# Nanobody mutations at the surface of a streptococcal DUF306 protein

The target is a DUF306 domain-containing protein from Streptococcus sp., and the sequence used may represent a single domain of it. Its site spans strands and loops that mix hydrophobic and polar side chains. All structures and binding effects described here are calculated, and none has been measured.

Target sequence: MASISVSQAIQPKFEQMAHVMLTTTFDEAYVYADGKRTDKIDGYRADFLVMTGDLAGLTFTAKFEKLPANVQQMQQYRMKFDAERTKVYVRQGQIGMSVWATELEPLAQSQK

Starting nanobody: EVQLVESGGGLVQAGGSLRLSCVASGIILENHLLAWYRQPPGNERDWVATIVGDLTVYADSVKGRFTVSRDNAKNTLYLQMNSLEPEDTATYYCWDHNNKIWGQGTLVTVSS

Structure prediction before any mutation:
Amino acid sequence: MASISVSQAIQPKFEQMAHVMLTTTFDEAYVYADGKRTDKIDGYRADFLVMTGDLAGLTFTAKFEKLPANVQQMQQYRMKFDAERTKVYVRQGQIGMSVWATELEPLAQSQK
Amino acid sequence: EVQLVESGGGLVQAGGSLRLSCVASGIILENHLLAWYRQPPGNERDWVATIVGDLTVYADSVKGRFTVSRDNAKNTLYLQMNSLEPEDTATYYCWDHNNKIWGQGTLVTVSS
């Protein structure tokens, strides 16, 4: 018997949406042991804004296992994620996402 | 103390216009991701518009009618609402994503 998580249910439409990178760089995410930060990095995080689709206006943090190359603030991207590691939640009546991203592909952006 | 205070709500006839303001104190809004949300009576809070840098994005239901803007000298976020419809009736909230803070809301009522 199989069930579909909320992350699996939204994955096809989320991956078709345009996302803009809000931060200039990635923050390192460190592994914690016994309540203390270790020197081991388990990912790299940046903030994004959904630009298109039913989730437009959603801001979220995406975490990548390896540091993405050639990224730019305010650049638009398509993004794929790992549905098993990505969490969708409700906070104060608003949908939120903690995204574990697997791909980041630049999109052409408007010249202005 | 850090606050966002909305103002400019009130009663307006359908087809009319209204300008909302969100004034910040204790923080500087320049370069922040700022948004307007609205909560219709008896419903959940819905996203309306976001501004970050020169980028704006709008919910489909308000595109072409609403304009979000920012005046950095006055530390104020604005929402210009034109061609108002009864379905725009809601309490409107501003949101500063960088500080994770909501305003207290201003009520807009659009009558037929």

Residues are numbered sequentially along each chain, without an antibody numbering scheme. Mutations always refer to the 112-residue nanobody, and each mutant is compared with the parent, the best design so far.

In the starting complex, the binder's CDR2 places Thr50 on target Leu49, Val52 on Leu22, Val57 on Met51, and Leu55 against Val20, Met51 and Met74. Leu33 of CDR1 rests on target Leu22 and Thr59, while His97 of CDR3 packs against Thr59 and hydrogen-bonds to it. Framework residue Trp47 covers target Ala56 and Gly57.

## CDR2 and its neighbours in CDR1 and CDR3

L33E+L55S is predicted to bind far more weakly than the starting design. The mutant has no reliable pose. Both leucines lie against largely nonpolar target surface, which a charged glutamate and a small, polar serine probably cover poorly, although their effects cannot be separated here.

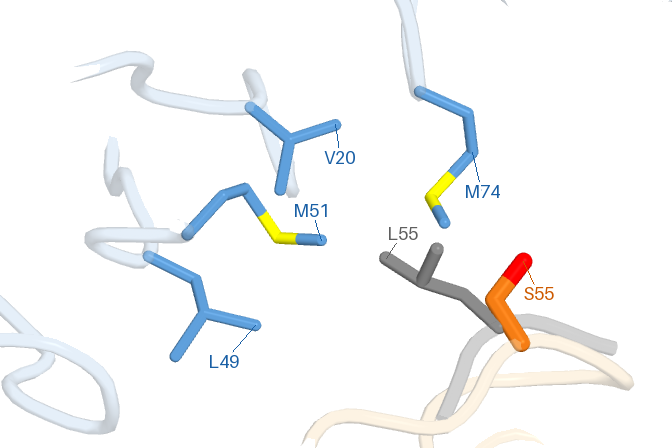
L55S near target Val20, Leu49, Met51 and Met74, with the old side chain gray, the new one orange and target residues blue. Here and below, any dashes link polar atoms that lie close in one sampled model; a bond that most other predictions lack is treated as absent in the text.

L33Y+T50V ranks much lower, and no dependable binding arrangement emerges. Tyrosine adds bulk where Leu33 meets target Leu22 and Thr59, while valine keeps the shape of Thr50 beside target Leu49 but lacks its hydroxyl. Either change could be responsible.

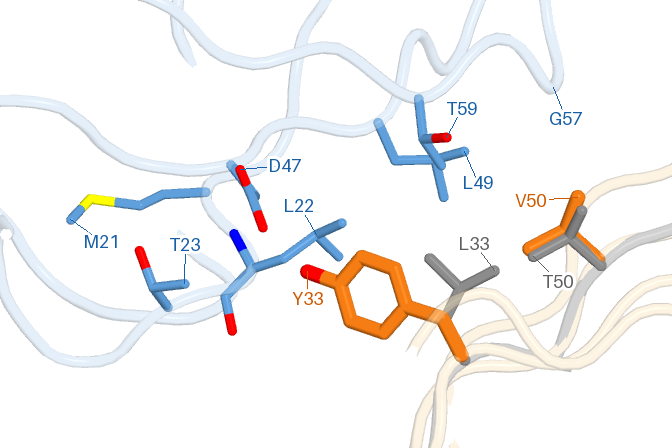
L33Y+T50V beside target Leu22, Leu49 and Thr59.

With T50A alone, the modelled interaction gets weaker. Alanine makes no steady contact where threonine touches target Leu49, suggesting that it is too short. The binder's Leu33 also loses target Thr59, and its Asp60 comes close to the like-charged target Asp54.

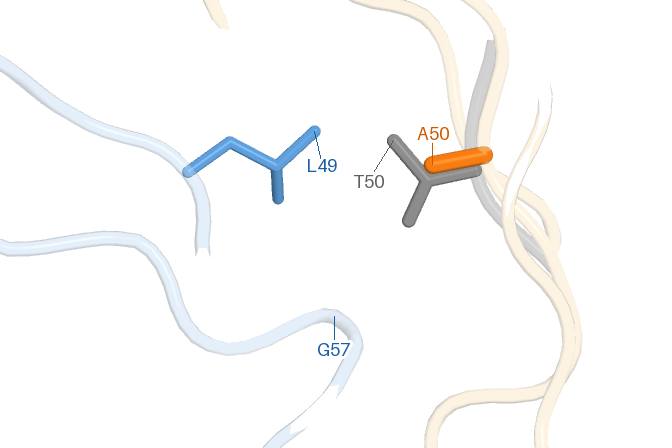
T50A beside target Leu49 and Gly57.

V52L+V57M is predicted to destabilize the complex severely. The parent's valines sit on target Leu22 and Met51, whereas the mutant cannot be placed with confidence. Both replacements are hydrophobic, so their greater length or different branching is a likelier problem than polarity.

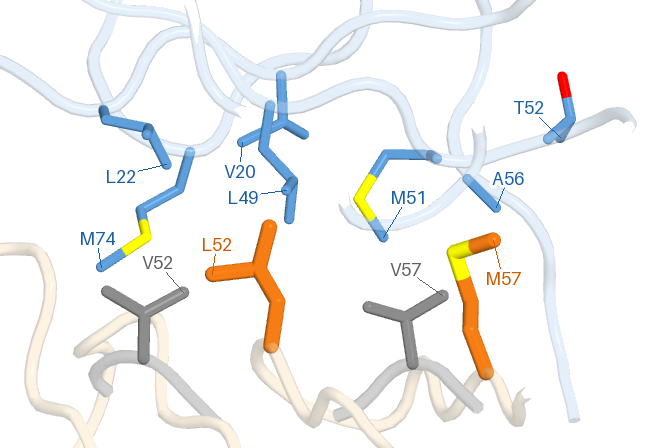
V52L+V57M near target Leu22, Met51 and Met74.

V52I+H97F ranks far below the parent and has no trustworthy pose. Isoleucine enlarges the side chain on target Leu22, and phenylalanine cannot reproduce the hydrogen bond from His97 to target Thr59. That lost bond is a plausible cause, but the pair does not isolate it.

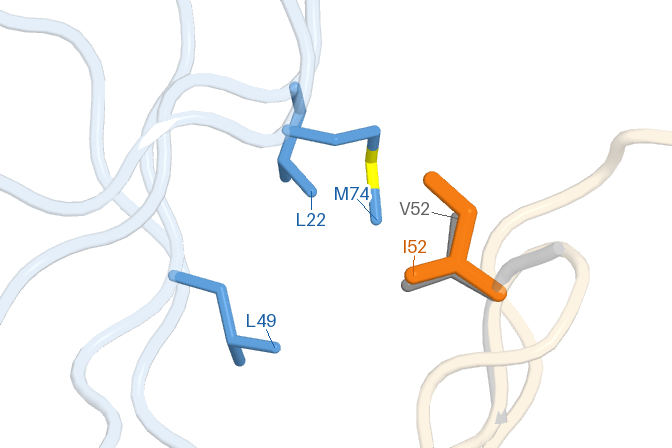
V52I beside target Leu22, Leu49 and Met74.

T50D+V52S is predicted to be very harmful, leaving the binder's placement uncertain. It introduces a charge at the position facing target Leu49 and a hydroxyl at the one facing Leu22. Neither leucine side chain can repay the cost of stripping water from such groups.

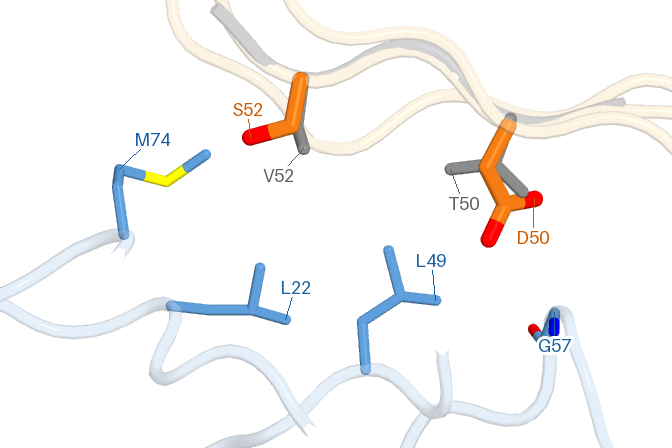
T50D+V52S near target Leu22 and Leu49.

## The target's methionines and Thr59

V57I is predicted to bind more tightly. Valine touches target Met51, while isoleucine keeps that contact and also reaches Met74, although binder Leu55 loses target Val20. The extra carbon probably fills space between the flexible methionines while preserving valine's branching near the backbone. This mutant becomes the parent.

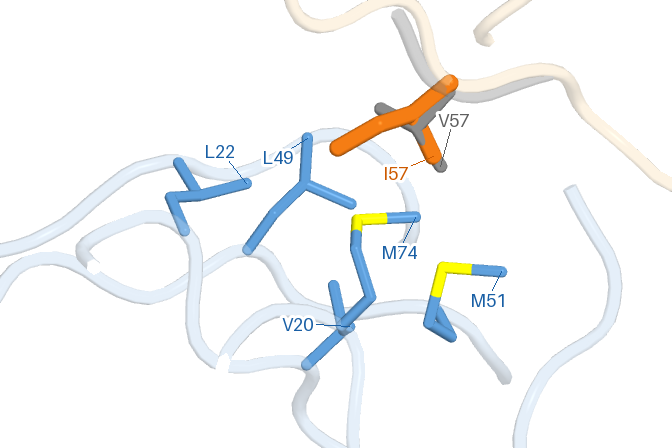
V57I among target Val20, Leu22, Leu49, Met51 and Met74.

H97D ranks higher still and is carried forward. In the Ile57 parent, His97 only packs against target Thr59, without the hydrogen bond seen at the start. Aspartate forms that bond, presumably because its short carboxylate is well placed to accept it from the threonine.

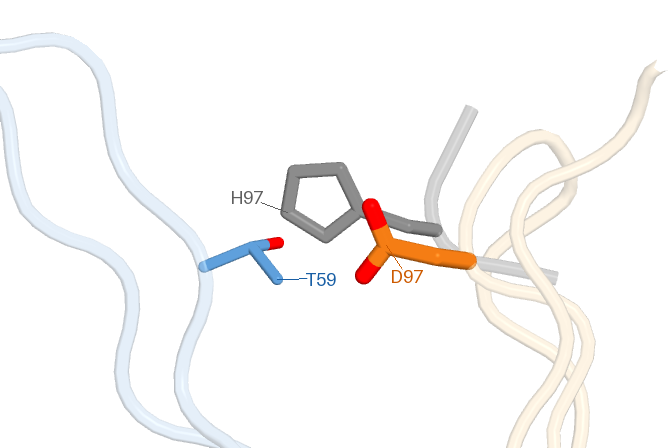
H97D beside target Thr59.

For T50L+I57L, the modelled interaction gets much weaker, and the binder adopts a different pose. In the parent, Thr50 touches target Leu49, and Ile57 lies against Leu49, Met51 and Met74. In the mutant, Leu50 only grazes target Val6 and Ile10, while Leu57 moves to target Asp54 and Leu55. Hydrophobicity alone appears insufficient to hold CDR2 in place.

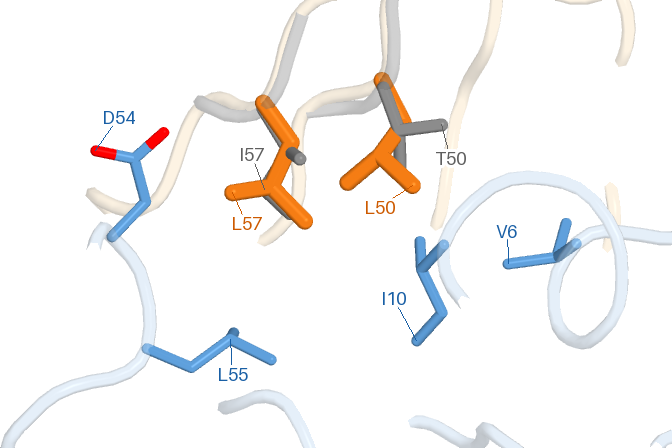
T50L+I57L with target Val6, Ile10, Asp54 and Leu55.

L55F is predicted to bind more weakly. Phenylalanine touches target Gln73 and Met74, just as leucine does in this parent, so the contacts do not explain the difference.

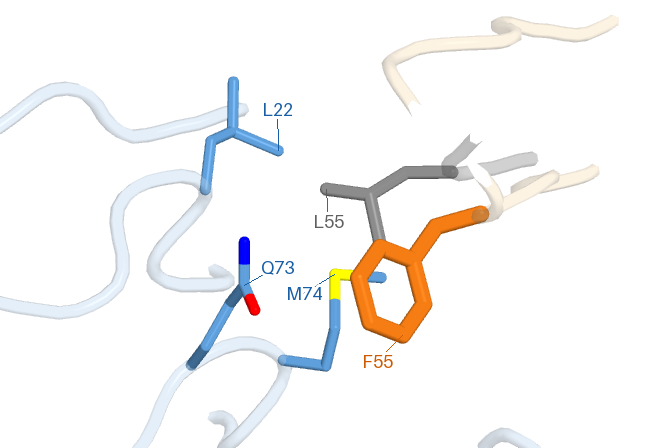
L55F near target Leu22, Gln73 and Met74.

L33F+T50I is predicted to destabilize the complex greatly, and no reliable pose is found. The mutations enlarge the side chains facing target Thr59 and Leu49, respectively. Crowding is possible at either position.

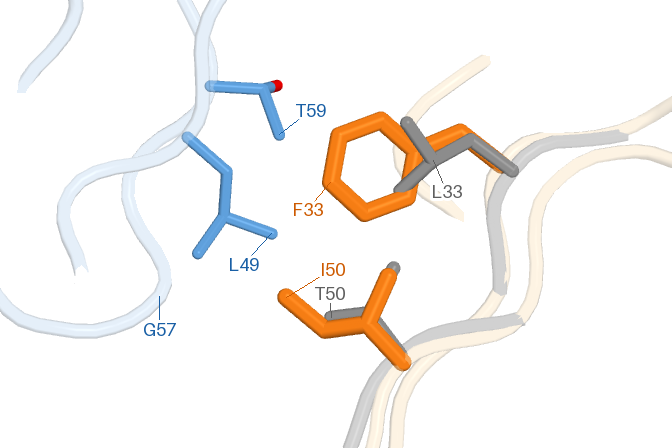
L33F+T50I beside target Leu49, Gly57 and Thr59.

L33E on its own ranks far lower. Leucine's contact with target Thr59 gives way to an ill-defined complex, so glutamate is damaging even without L55S. Its charge may be hard to accommodate there, particularly with binder Asp97 engaging the same threonine.

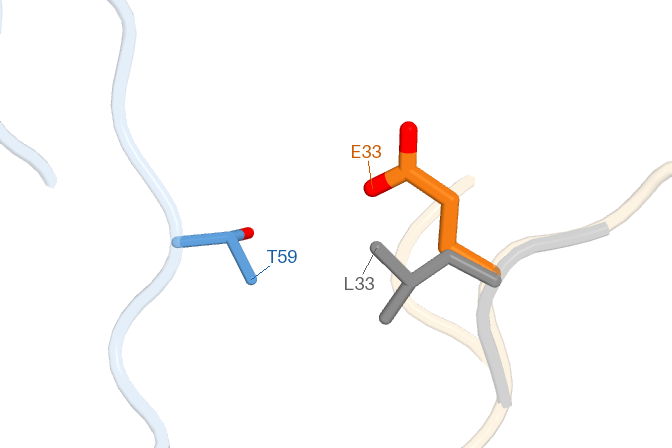
L33E beside target Thr59.

I57N is predicted to bind much more weakly, with no convincing pose. Asparagine is close to isoleucine in size, but its polar amide is a poor match for target Leu49, Met51 and Met74. The result supports a need for nonpolar packing at this position.

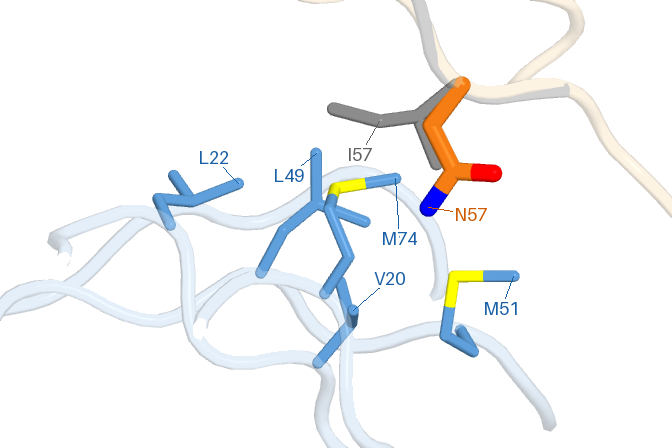
I57N among target Leu49, Met51 and Met74.

D97A is predicted to be highly harmful. Alanine cannot form aspartate's hydrogen bond to target Thr59, and the model no longer settles on a pose. Together with the histidine and phenylalanine variants, this suggests that a polar partner for Thr59 helps anchor the binder.

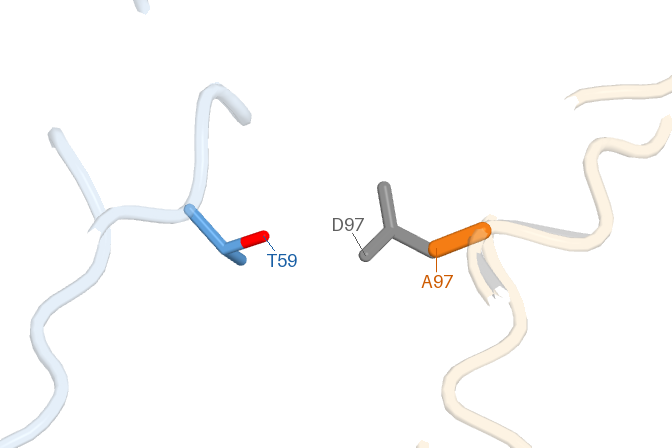
D97A beside target Thr59.

## The Arg91–Gln92 edge and the CDR2 patch

L33N+K100L is predicted to stabilize the complex and becomes the parent. Asn33 has no steady target contact, giving up leucine's packing on Thr59. In CDR3, Lys100 only brushes target Gln92, whereas Leu100 packs against both Arg91 and Gln92, and binder Ile57 gains a contact with target Leu22. Leucine may suit the aliphatic portions of Arg91 and Gln92 while removing a positive charge near the arginine. Neither mutation is tested alone, so the gain belongs to the pair, but a hydrophobic residue at position 33 is evidently dispensable in this setting.

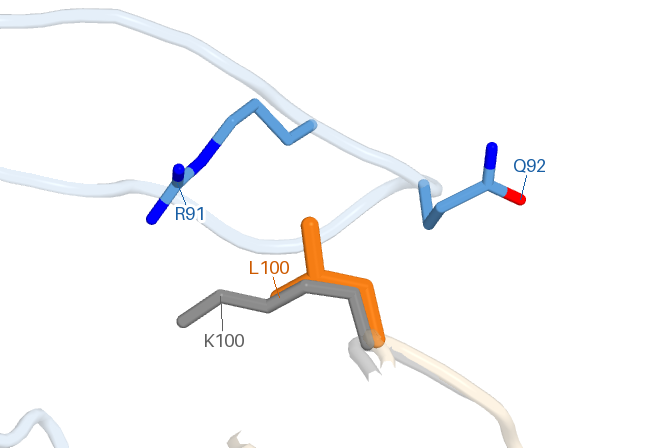
K100L beside target Arg91 and Gln92.

L55V ranks lower. Leucine now reaches target Leu22, Gln73 and Met74, but the shorter valine retains only Met74. Binder Trp47 also loses target Met51, and Leu100 loses Gln92, which suggests a small shift across the interface.

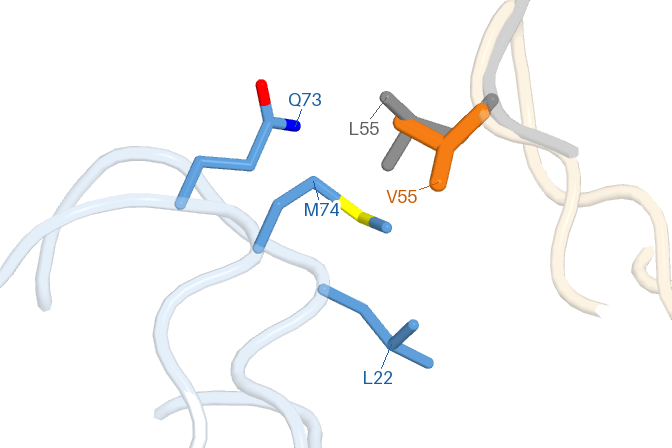
L55V near target Leu22, Gln73 and Met74.

With T50F+L55Q, the modelled interaction gets far weaker and the pose becomes uncertain. A large ring replaces the threonine on target Leu49, and an amide replaces the leucine on Leu22, Gln73 and Met74. Crowding, poorer nonpolar packing or both could contribute.

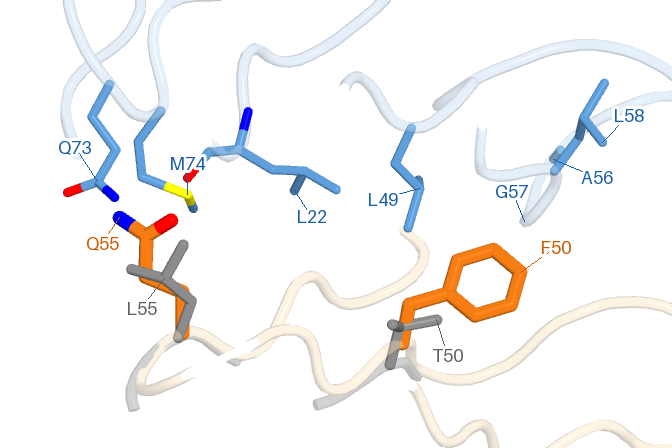
T50F+L55Q near target Leu22, Leu49, Gln73 and Met74.

## The interface as a whole

The best design carries L33N+V57I+H97D+K100L. It ranks far higher than the starting nanobody, and its interface is predicted with confidence.

Final nanobody: EVQLVESGGGLVQAGGSLRLSCVASGIILENHNLAWYRQPPGNERDWVATIVGDLTIYADSVKGRFTVSRDNAKNTLYLQMNSLEPEDTATYYCWDDNNLIWGQGTLVTVSS

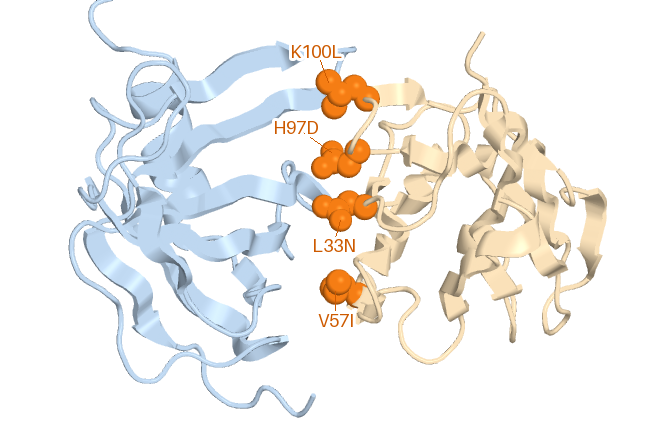
The whole final complex, with the target pale blue, the binder pale orange and side chains that differ from the start shown as orange spheres.

Several unmutated binder residues support this interface. Trp47 covers target Leu49, Met51, Ala56 and Gly57, and Lys63 touches target Lys112. Tyr37 hydrogen-bonds to target Gln94, on which Trp95 and Trp102 pack, and Trp102 also hydrogen-bonds to the backbone of target Gln92.

The predictions favor closely fitted aliphatic side chains on the target patch formed by Leu22, Leu49, Met51 and Met74. Binder position 57 does best with isoleucine, and position 55 with leucine rather than valine or phenylalanine. Thr50 and Val52 are best retained, although only T50A tests either one alone. At position 97, the models prefer aspartate, which hydrogen-bonds to target Thr59. They also favor leucine at position 100, against target Arg91 and Gln92, in combination with a neutral asparagine at position 33.

The clearest changes to avoid, by these predictions, are glutamate at 33, asparagine at 57, and alanine at 50 or 97. Every paired mutant that enlarges position 50 or 52 also ranks much lower, so the modelled target appears to reward a precise fit more than added hydrophobic bulk.